# Nanobody design review: a nucleotidyltransferase domain-containing protein

The target was a nucleotidyltransferase domain-containing protein, possibly a single domain of it, and the binder was a nanobody (VHH).

Target sequence: MQSYVQEKSLNSVRVFWLRQDELIRDLKKVAERIGREDRNVVKIVLFGSIARKKGVPGSDADILILLEKDRRHFLERMEDYRERFSSIRFPLDVFVYTLEEVENPIVKEAVDKGIVLFER

Starting nanobody: QVQLVESGGGLVQPGGRLRLSCAASGFTGSINSMQWYRQSPGTERELVAAIFIKYNAPDYGDSVKGRFTISRDNAKTTVYLEMNSLKPEDTATYYCSAYVRGVFYWGRGTQVTVSS

The predicted pose of the binder on its target:
Amino acid sequence: MQSYVQEKSLNSVRVFWLRQDELIRDLKKVAERIGREDRNVVKIVLFGSIARKKGVPGSDADILILLEKDRRHFLERMEDYRERFSSIRFPLDVFVYTLEEVENPIVKEAVDKGIVLFER
Amino acid sequence: QVQLVESGGGLVQPGGRLRLSCAASGFTGSINSMQWYRQSPGTERELVAAIFIKYNAPDYGDSVKGRFTISRDNAKTTVYLEMNSLKPEDTATYYCSAYVRGVFYWGRGTQVTVSS
Repeated sequence: MQSYVQEKSLNSVRVFWLRQDELIRDLKKVAERIGREDRNVVKIVLFGSIARKKGVPGSDADILILLEKDRRHFLERMEDYRERFSSIRFPLDVFVYTLEEVENPIVKEAVDKGIVLFER
Repeated sequence: QVQLVESGGGLVQPGGRLRLSCAASGFTGSINSMQWYRQSPGTERELVAAIFIKYNAPDYGDSVKGRFTISRDNAKTTVYLEMNSLKPEDTATYYCSAYVRGVFYWGRGTQVTVSS
């Protein structure tokens, strides 16, 4: 799969744009696989600029993963779940919280403004 | 070229306060998160606090929750750790860290000693 950032030359100026629908489709496929394979995963949500259709080529895709339980700190969780998206060749920020942590502002923003990629 | 410089450590009595600073420079890409770790001799390094830069979202280790506050200066890439109600158990070398695209960068550390 090629990059989600496309380049064209227009009158000697290089123009870049993001193939956002293709990115979202591929993210959804991976999120569904992760949810099927990991029973601890309750919900996966795309949020931030990509979810609001305001992504640019330099954007990151923001992913919330809501787990039932995990005693690890957020950085350990993030590293684990970021690797599970390694087939997506686009920068990802992965935020991993549990059901006991749903008052976290990142969880609230994602649930309020995001696109659900997987829900159990 | 990349630098993380901690400051603000010192000796303080139990119940006291300190403010640590970490100035980041030389990073060419966006920093995802910045965090404080601490380590006493003979122990493993412990995560104290972290902040996700984009969302200004802090997280804390259980032993410091309610006593310590992580924050940052939006005008500069500087992160702070406000430490209140300090205990002898908080004695350690405190390290600043920055996480950038799967790579952790580390400062040289600053000593905090809590002793009567």

The site spanned helices, strands and loops. It combined a hydrophobic surface, including target F74, L75, M78, F95 and I106, with charged residues such as D62, R82 and D93. The starting nanobody met it mainly through CDR2.

All structures and outcomes here were computed predictions, and none was measured in an experiment. Each step was compared with the parent, meaning the best design up to that point. Numbering runs sequentially along each chain and follows no antibody scheme.

## Step 1: I31P

The CDR1 swap I31P left predicted binding unchanged. Neither isoleucine nor proline made steady contact with the target, and the loop apparently tolerated proline's restricted backbone. The parent kept I31.

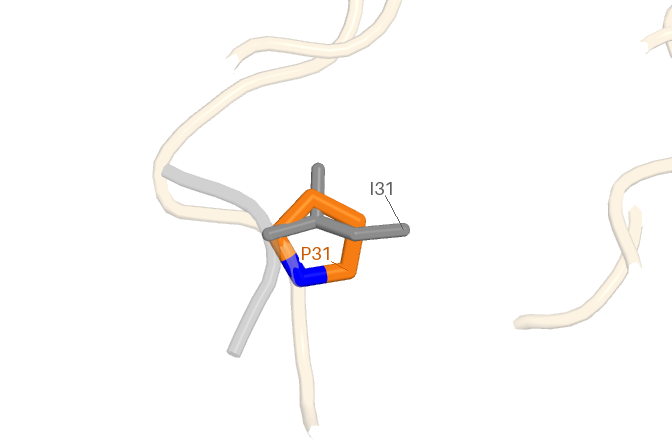
I31P is shown with the old side chain in gray and the new in orange, with no target residue (blue in these close-ups) near enough to draw. Each close-up shows one of several predicted models, with close polar atoms joined by dashes; the description keeps to bonds found in a majority of the models.

## Step 2: Y99M

With Y99M in CDR3, predicted binding was essentially unchanged. Tyrosine had rested against target M78 and hydrogen-bonded to target R82, whereas methionine kept only the nonpolar contact. Binder N32 gained a hydrogen bond to target D60, which may have offset the loss. The swap was not carried forward.

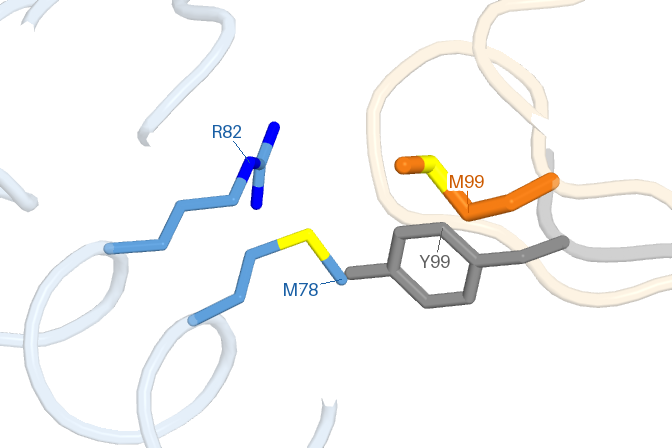
Y99M is shown beside target M78 and R82.

## Step 3: Y55M

Y55M, in CDR2, greatly reduced predicted binding. The tyrosine had lain against target F47, D62, F95, I106 and E109 and hydrogen-bonded to D62. The variant could not be placed confidently on the target, so its contacts were unknown. A flexible methionine probably could not stand in for the broad aromatic ring, and Y55 stayed.

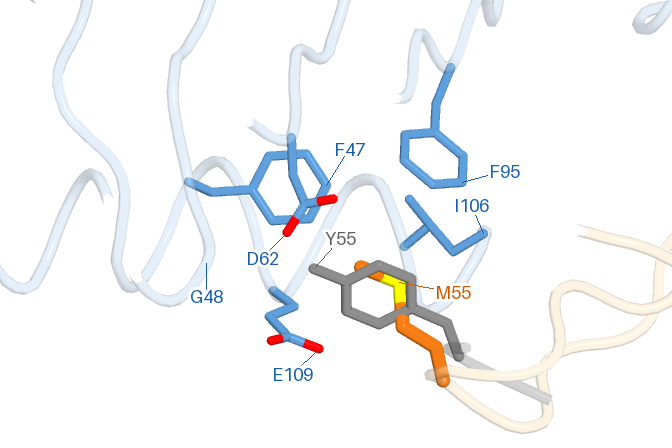
Y55M is shown among target F47, D62, F95, I106 and E109.

## Step 4: A57S

Swapping in serine at CDR2 position 57, A57S, improved predicted binding. Serine preserved alanine's contact with target I106 and added a hydrogen bond to target N104. Its hydroxyl likely helped by reaching a polar partner with little extra bulk. This design became the parent.

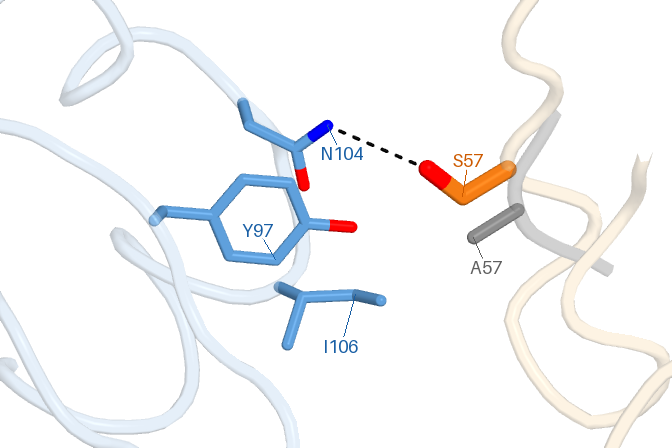
A57S is shown with target Y97, N104 and I106.

## Step 5: S33R

After S33R in CDR1, predicted binding was sharply reduced. Serine had only grazed target L75, and the arginine variant had no reliably modelled position on the target. A long, charged side chain may have been hard to accommodate beside this hydrophobic surface. S33 was retained.

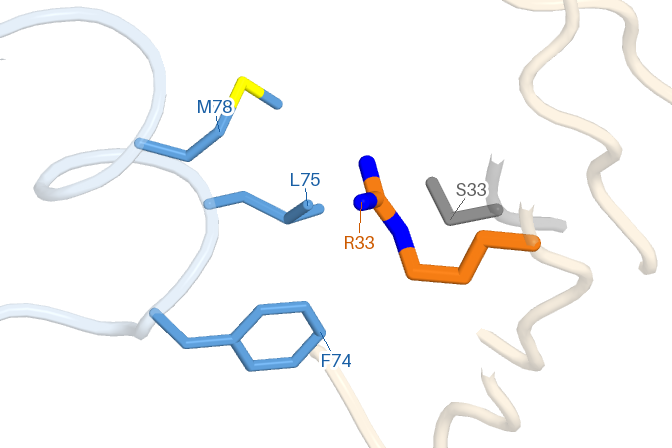
S33R is shown near target F74, L75 and M78.

## Step 6: Y55D

The CDR2 swap Y55D reduced predicted binding by a large margin. In the parent, tyrosine contacted target F47, F95 and I106 and hydrogen-bonded to target D62; the variant gave no dependable complex. Aspartate removed the ring and presumably brought a negative charge near D62, either of which could have hurt. The swap was dropped.

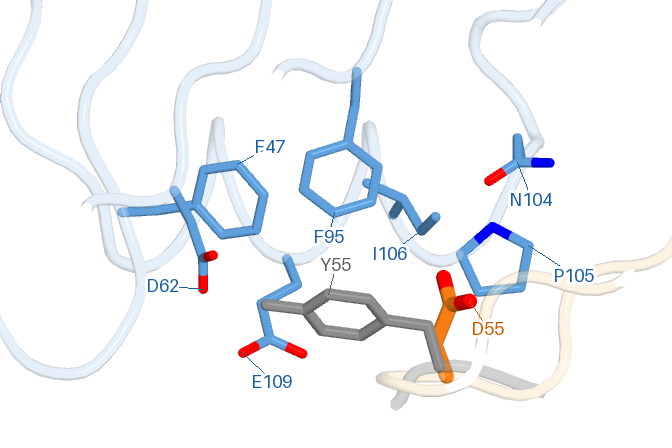
Y55D is overlaid on the parent's pose, with target residues including F47, D62, F95 and I106.

## Step 7: N32L

N32L in CDR1 improved predicted binding. Asparagine had hydrogen-bonded to target D93, while leucine lay against both D93 and F95 on the same target strand. Covering the aromatic F95 with a nonpolar side chain appeared to be worth more than the hydrogen bond. L32 joined S57 in the new parent.

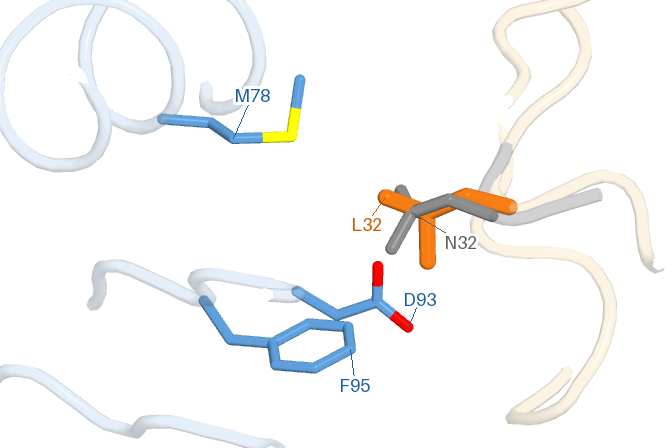
N32L is shown with target M78, D93 and F95.

## Step 8: D59I

When D59I was made in CDR2, predicted binding was reduced. Both side chains touched target F74. The variant also added contacts from binder L47 to target F74 and from binder Y37 and F104 to target L75, so the contacts did not explain the decline. The parent kept D59.

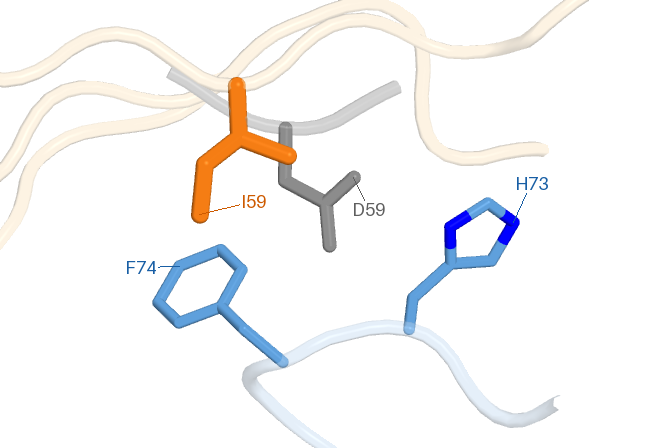
D59I is shown beside target H73 and F74.

## Step 9: S57H

S57H, in CDR2, reduced predicted binding. Like serine, histidine hydrogen-bonded to target N104 and touched target I106, and it also pressed against target N104 and P105. Since the hydrogen bond survived, the cost may have come from fitting a ring where a small residue sat more comfortably. S57 remained.

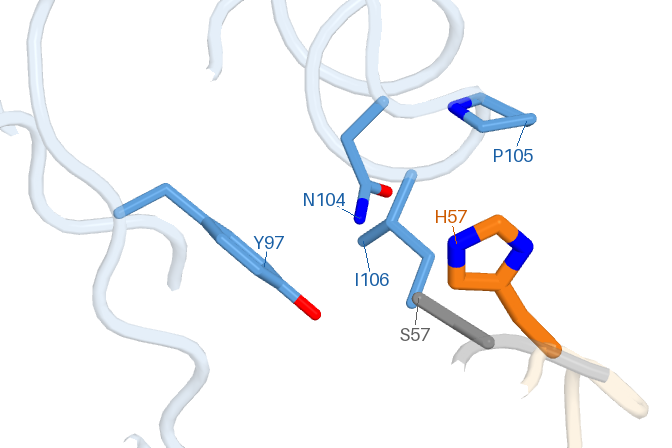
S57H is shown with target Y97, N104, P105 and I106.

## Step 10: R101G

The CDR3 swap R101G made no appreciable difference to predicted binding. Arginine had formed a salt bridge with target D60, a hydrogen bond to the backbone of target G58 and a contact with target P91, all of which glycine lost. Those interactions may have only just repaid the cost of ordering and desolvating a long, charged side chain. R101 stayed in the parent.

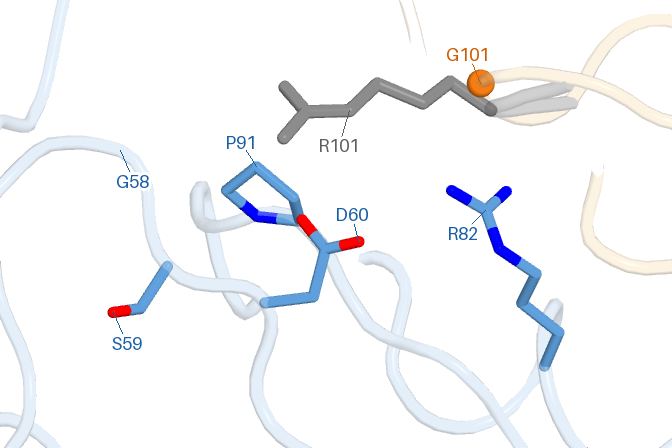
R101G is shown with target G58, S59, D60, R82 and P91.

## Step 11: G102Y

With G102Y in CDR3, predicted binding improved. Glycine had merely brushed target R82, whereas tyrosine lay against it and hydrogen-bonded to the backbone of target L92.

Elsewhere, binder K54 lost its salt bridge to target D62, and binder Y55 lost its hydrogen bond to D62 and its contact with target F47. The new CDR3 interactions seemed to outweigh those losses, and Y102 was carried forward.

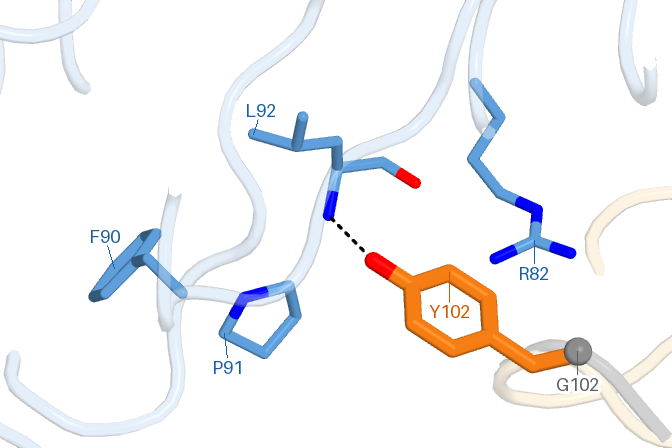
G102Y is shown beside target R82, F90, P91 and L92.

## Step 12: F104G

F104G in CDR3 reduced predicted binding. Phenylalanine had leaned on target E79, and glycine made no lasting contact. Binder K54 and Y55 regained their interactions with target D62 and F47, apparently without making up the difference. The ring may have both covered the target helix and supported the shape of CDR3. The swap was discarded.

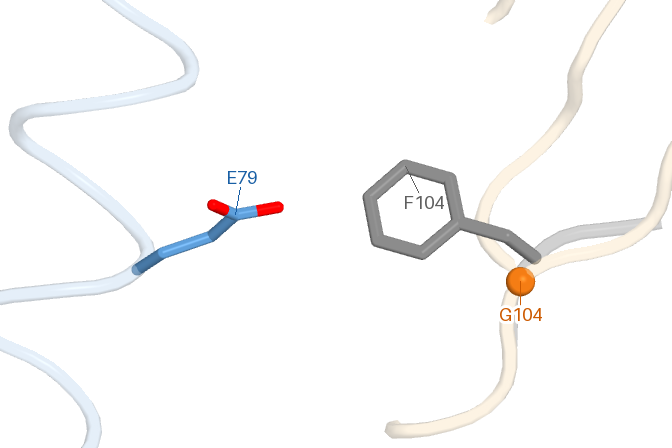
F104G is shown next to target E79.

## Step 13: S30P

After S30P in CDR1, predicted binding stayed about the same. Neither residue engaged the target steadily, so proline seemed to be tolerated here much as at binder position 31. The parent was left as it was.

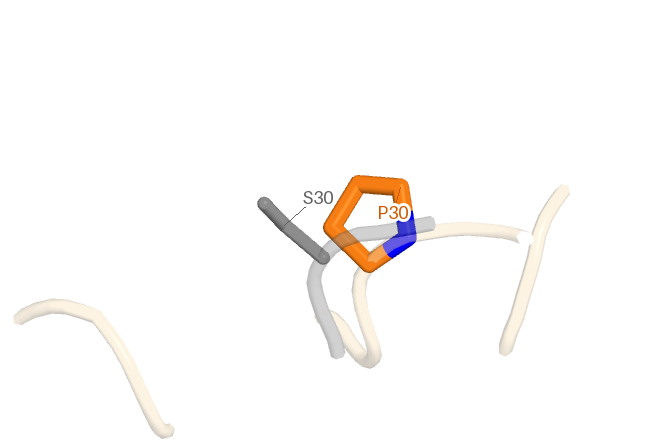
S30P is shown with no target residue close enough to draw.

## Step 14: A50P/S57F/F104Y

Together, A50P and S57F in CDR2 and F104Y in CDR3 greatly reduced predicted binding. Binder P50 kept alanine's contacts with target F74 and L75. Binder F57 lay against target Y97, N104 and P105, but gave up serine's contact with I106 and its hydrogen bonds, which in this parent reached both Y97 and N104. Binder Y104 still touched target E79 and added a hydrogen bond to it, while binder D59 lost one to the backbone of target F74.

Bulk at position 57 or backbone strain from proline could have been responsible, but no swap was tested alone. The combination was not kept.

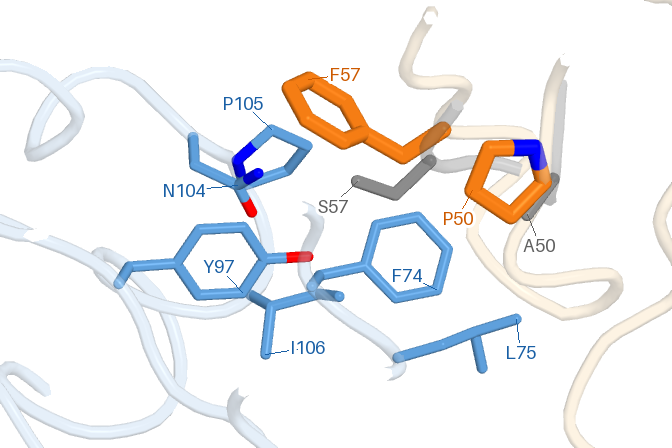
S57F and A50P are shown with target F74, L75, Y97, N104, P105 and I106.

## Step 15: Y55E

Y55E in CDR2 left predicted binding much reduced. Tyrosine had covered target F95 and I106, and no trustworthy arrangement emerged for the glutamate variant. This parent already lacked the hydrogen bond to target D62, so loss of the aromatic ring was the simplest explanation shared by methionine, aspartate and glutamate. Y55 was retained.

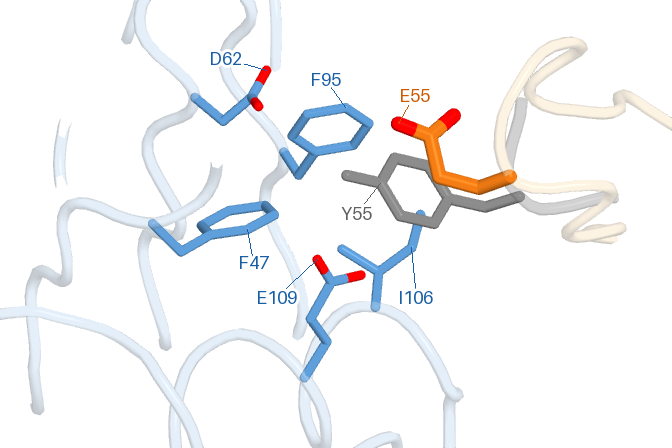
Y55E is shown among target F47, D62, F95, I106 and E109.

## Step 16: Q35Y

The CDR1 swap Q35Y strongly reduced predicted binding. Glutamine had sat against target L75, but with tyrosine the nanobody's placement was uncertain. As with S33R, a larger side chain may have crowded the target surface around L75. The parent kept Q35.

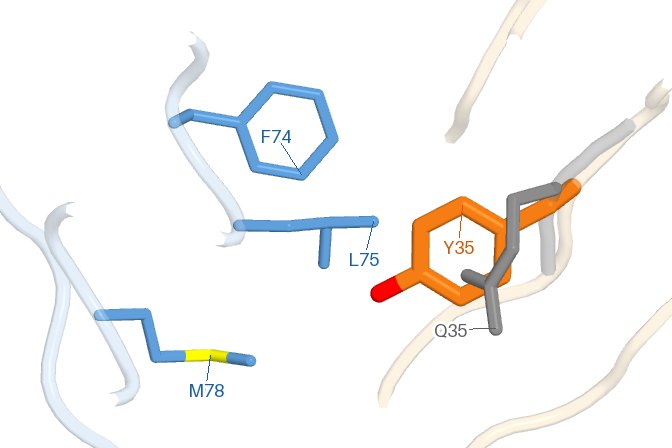
Q35Y is shown near target F74, L75 and M78.

## Step 17: S30P/F52Y/F104Y

Combining S30P in CDR1, F52Y in CDR2 and F104Y in CDR3 improved predicted binding. Position 30 still made no steady contact. Binder Y52 kept phenylalanine's contacts with target F74, F95 and I106, and exchanged target M78 for Y97. Binder Y104 added a hydrogen bond to target E79 while still resting on it. Elsewhere, binder Y102 reached target P91, and binder S57 lost its hydrogen bond to target Y97.

S30P alone had been neutral, which pointed toward one or both tyrosines, though their contributions could not be separated. All three swaps entered the parent.

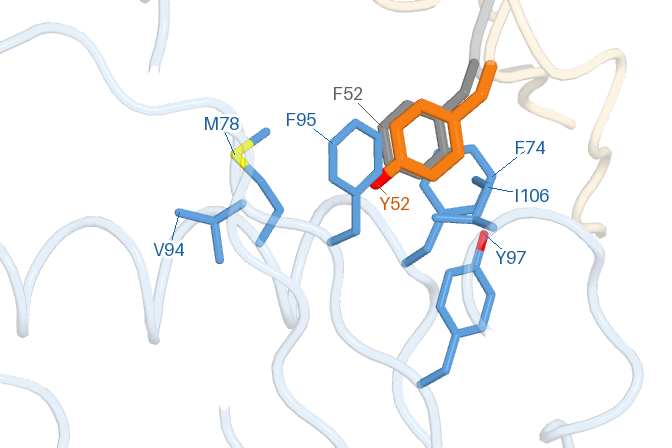
F52Y is shown with target F74, M78, V94, F95, Y97 and I106.

## Step 18: L32K

With L32K in CDR1, predicted binding was greatly reduced. Lysine replaced leucine's packing against target D93 and F95 with salt bridges to target D60 and D93. Binder R101 lost its bonds to target G58 and D60, and binder Y52 lost contact with target Y97, although binder K54 and Y55 recovered their interactions with target D62 and F47.

Lysine may have competed with R101 for D60, but removing that arginine had earlier cost little. Loss of nonpolar cover on F95 better fitted leucine's advantage over both lysine and asparagine. L32 stayed.

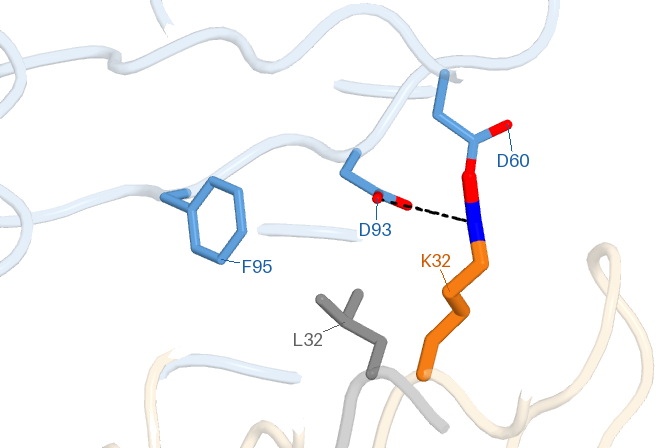
L32K is shown beside target D60, D93 and F95.

## Step 19: V100A

V100A in CDR3 left predicted binding unchanged. Neither side chain held a contact with the target, which probably explained why trimming the valine mattered little. The swap was not adopted.

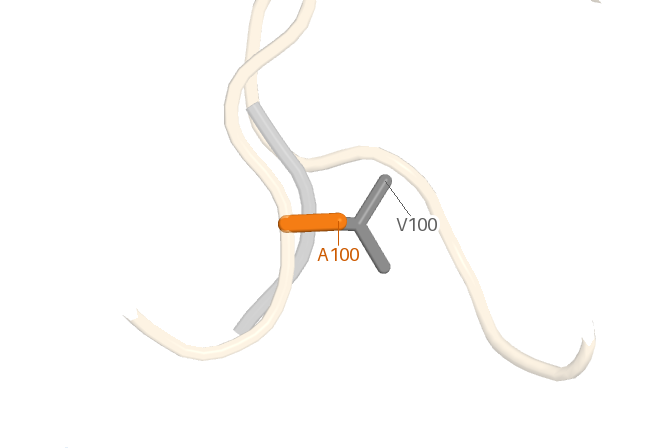
V100A is shown with no target residue near enough to draw.

## The resulting design: S30P/N32L/F52Y/A57S/G102Y/F104Y

The best design came from step 17. Its predicted binding was greatly improved over the start, and its interface was modelled with confidence.

Final nanobody: QVQLVESGGGLVQPGGRLRLSCAASGFTGPILSMQWYRQSPGTERELVAAIYIKYNSPDYGDSVKGRFTISRDNAKTTVYLEMNSLKPEDTATYYCSAYVRYVYYWGRGTQVTVSS

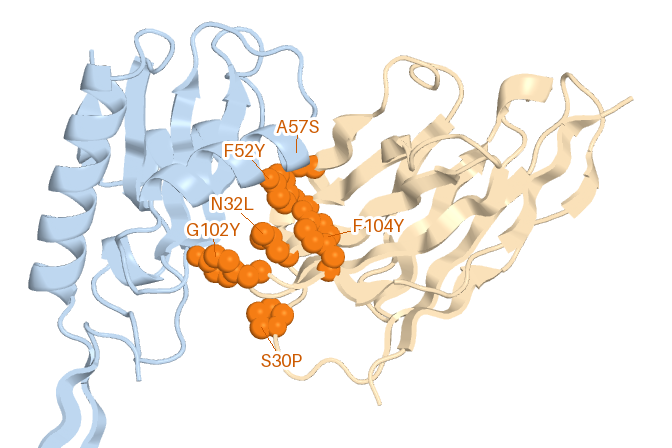
The whole final complex is shown with the target in pale blue, the binder in pale orange and the side chains that differ from the start as orange spheres.

## What this target wants from a binder

The predictions favored nonpolar and aromatic cover over target F95 and I106, supplied by binder L32, Y52 and Y55. Every replacement tried for Y55 was very costly. At binder position 57, they preferred a small hydrogen-bonding side chain facing target N104. In CDR3, they favored tyrosine at 102, against target R82 and the L92 backbone, and an aromatic ring at 104, against target E79.

Around target F74 and L75, the predictions favored keeping binder S33, Q35 and D59 over the larger or more hydrophobic alternatives tried. Binder positions 30, 31, 99, 100 and 101 each tolerated a swap without benefit.

The changes to avoid, by these predictions, were removing the ring at binder 55 or 104, putting bulky side chains at 33, 35 or 57, and placing lysine at 32. Extra contacts or salt bridges were not in themselves a reliable sign of improved predicted binding.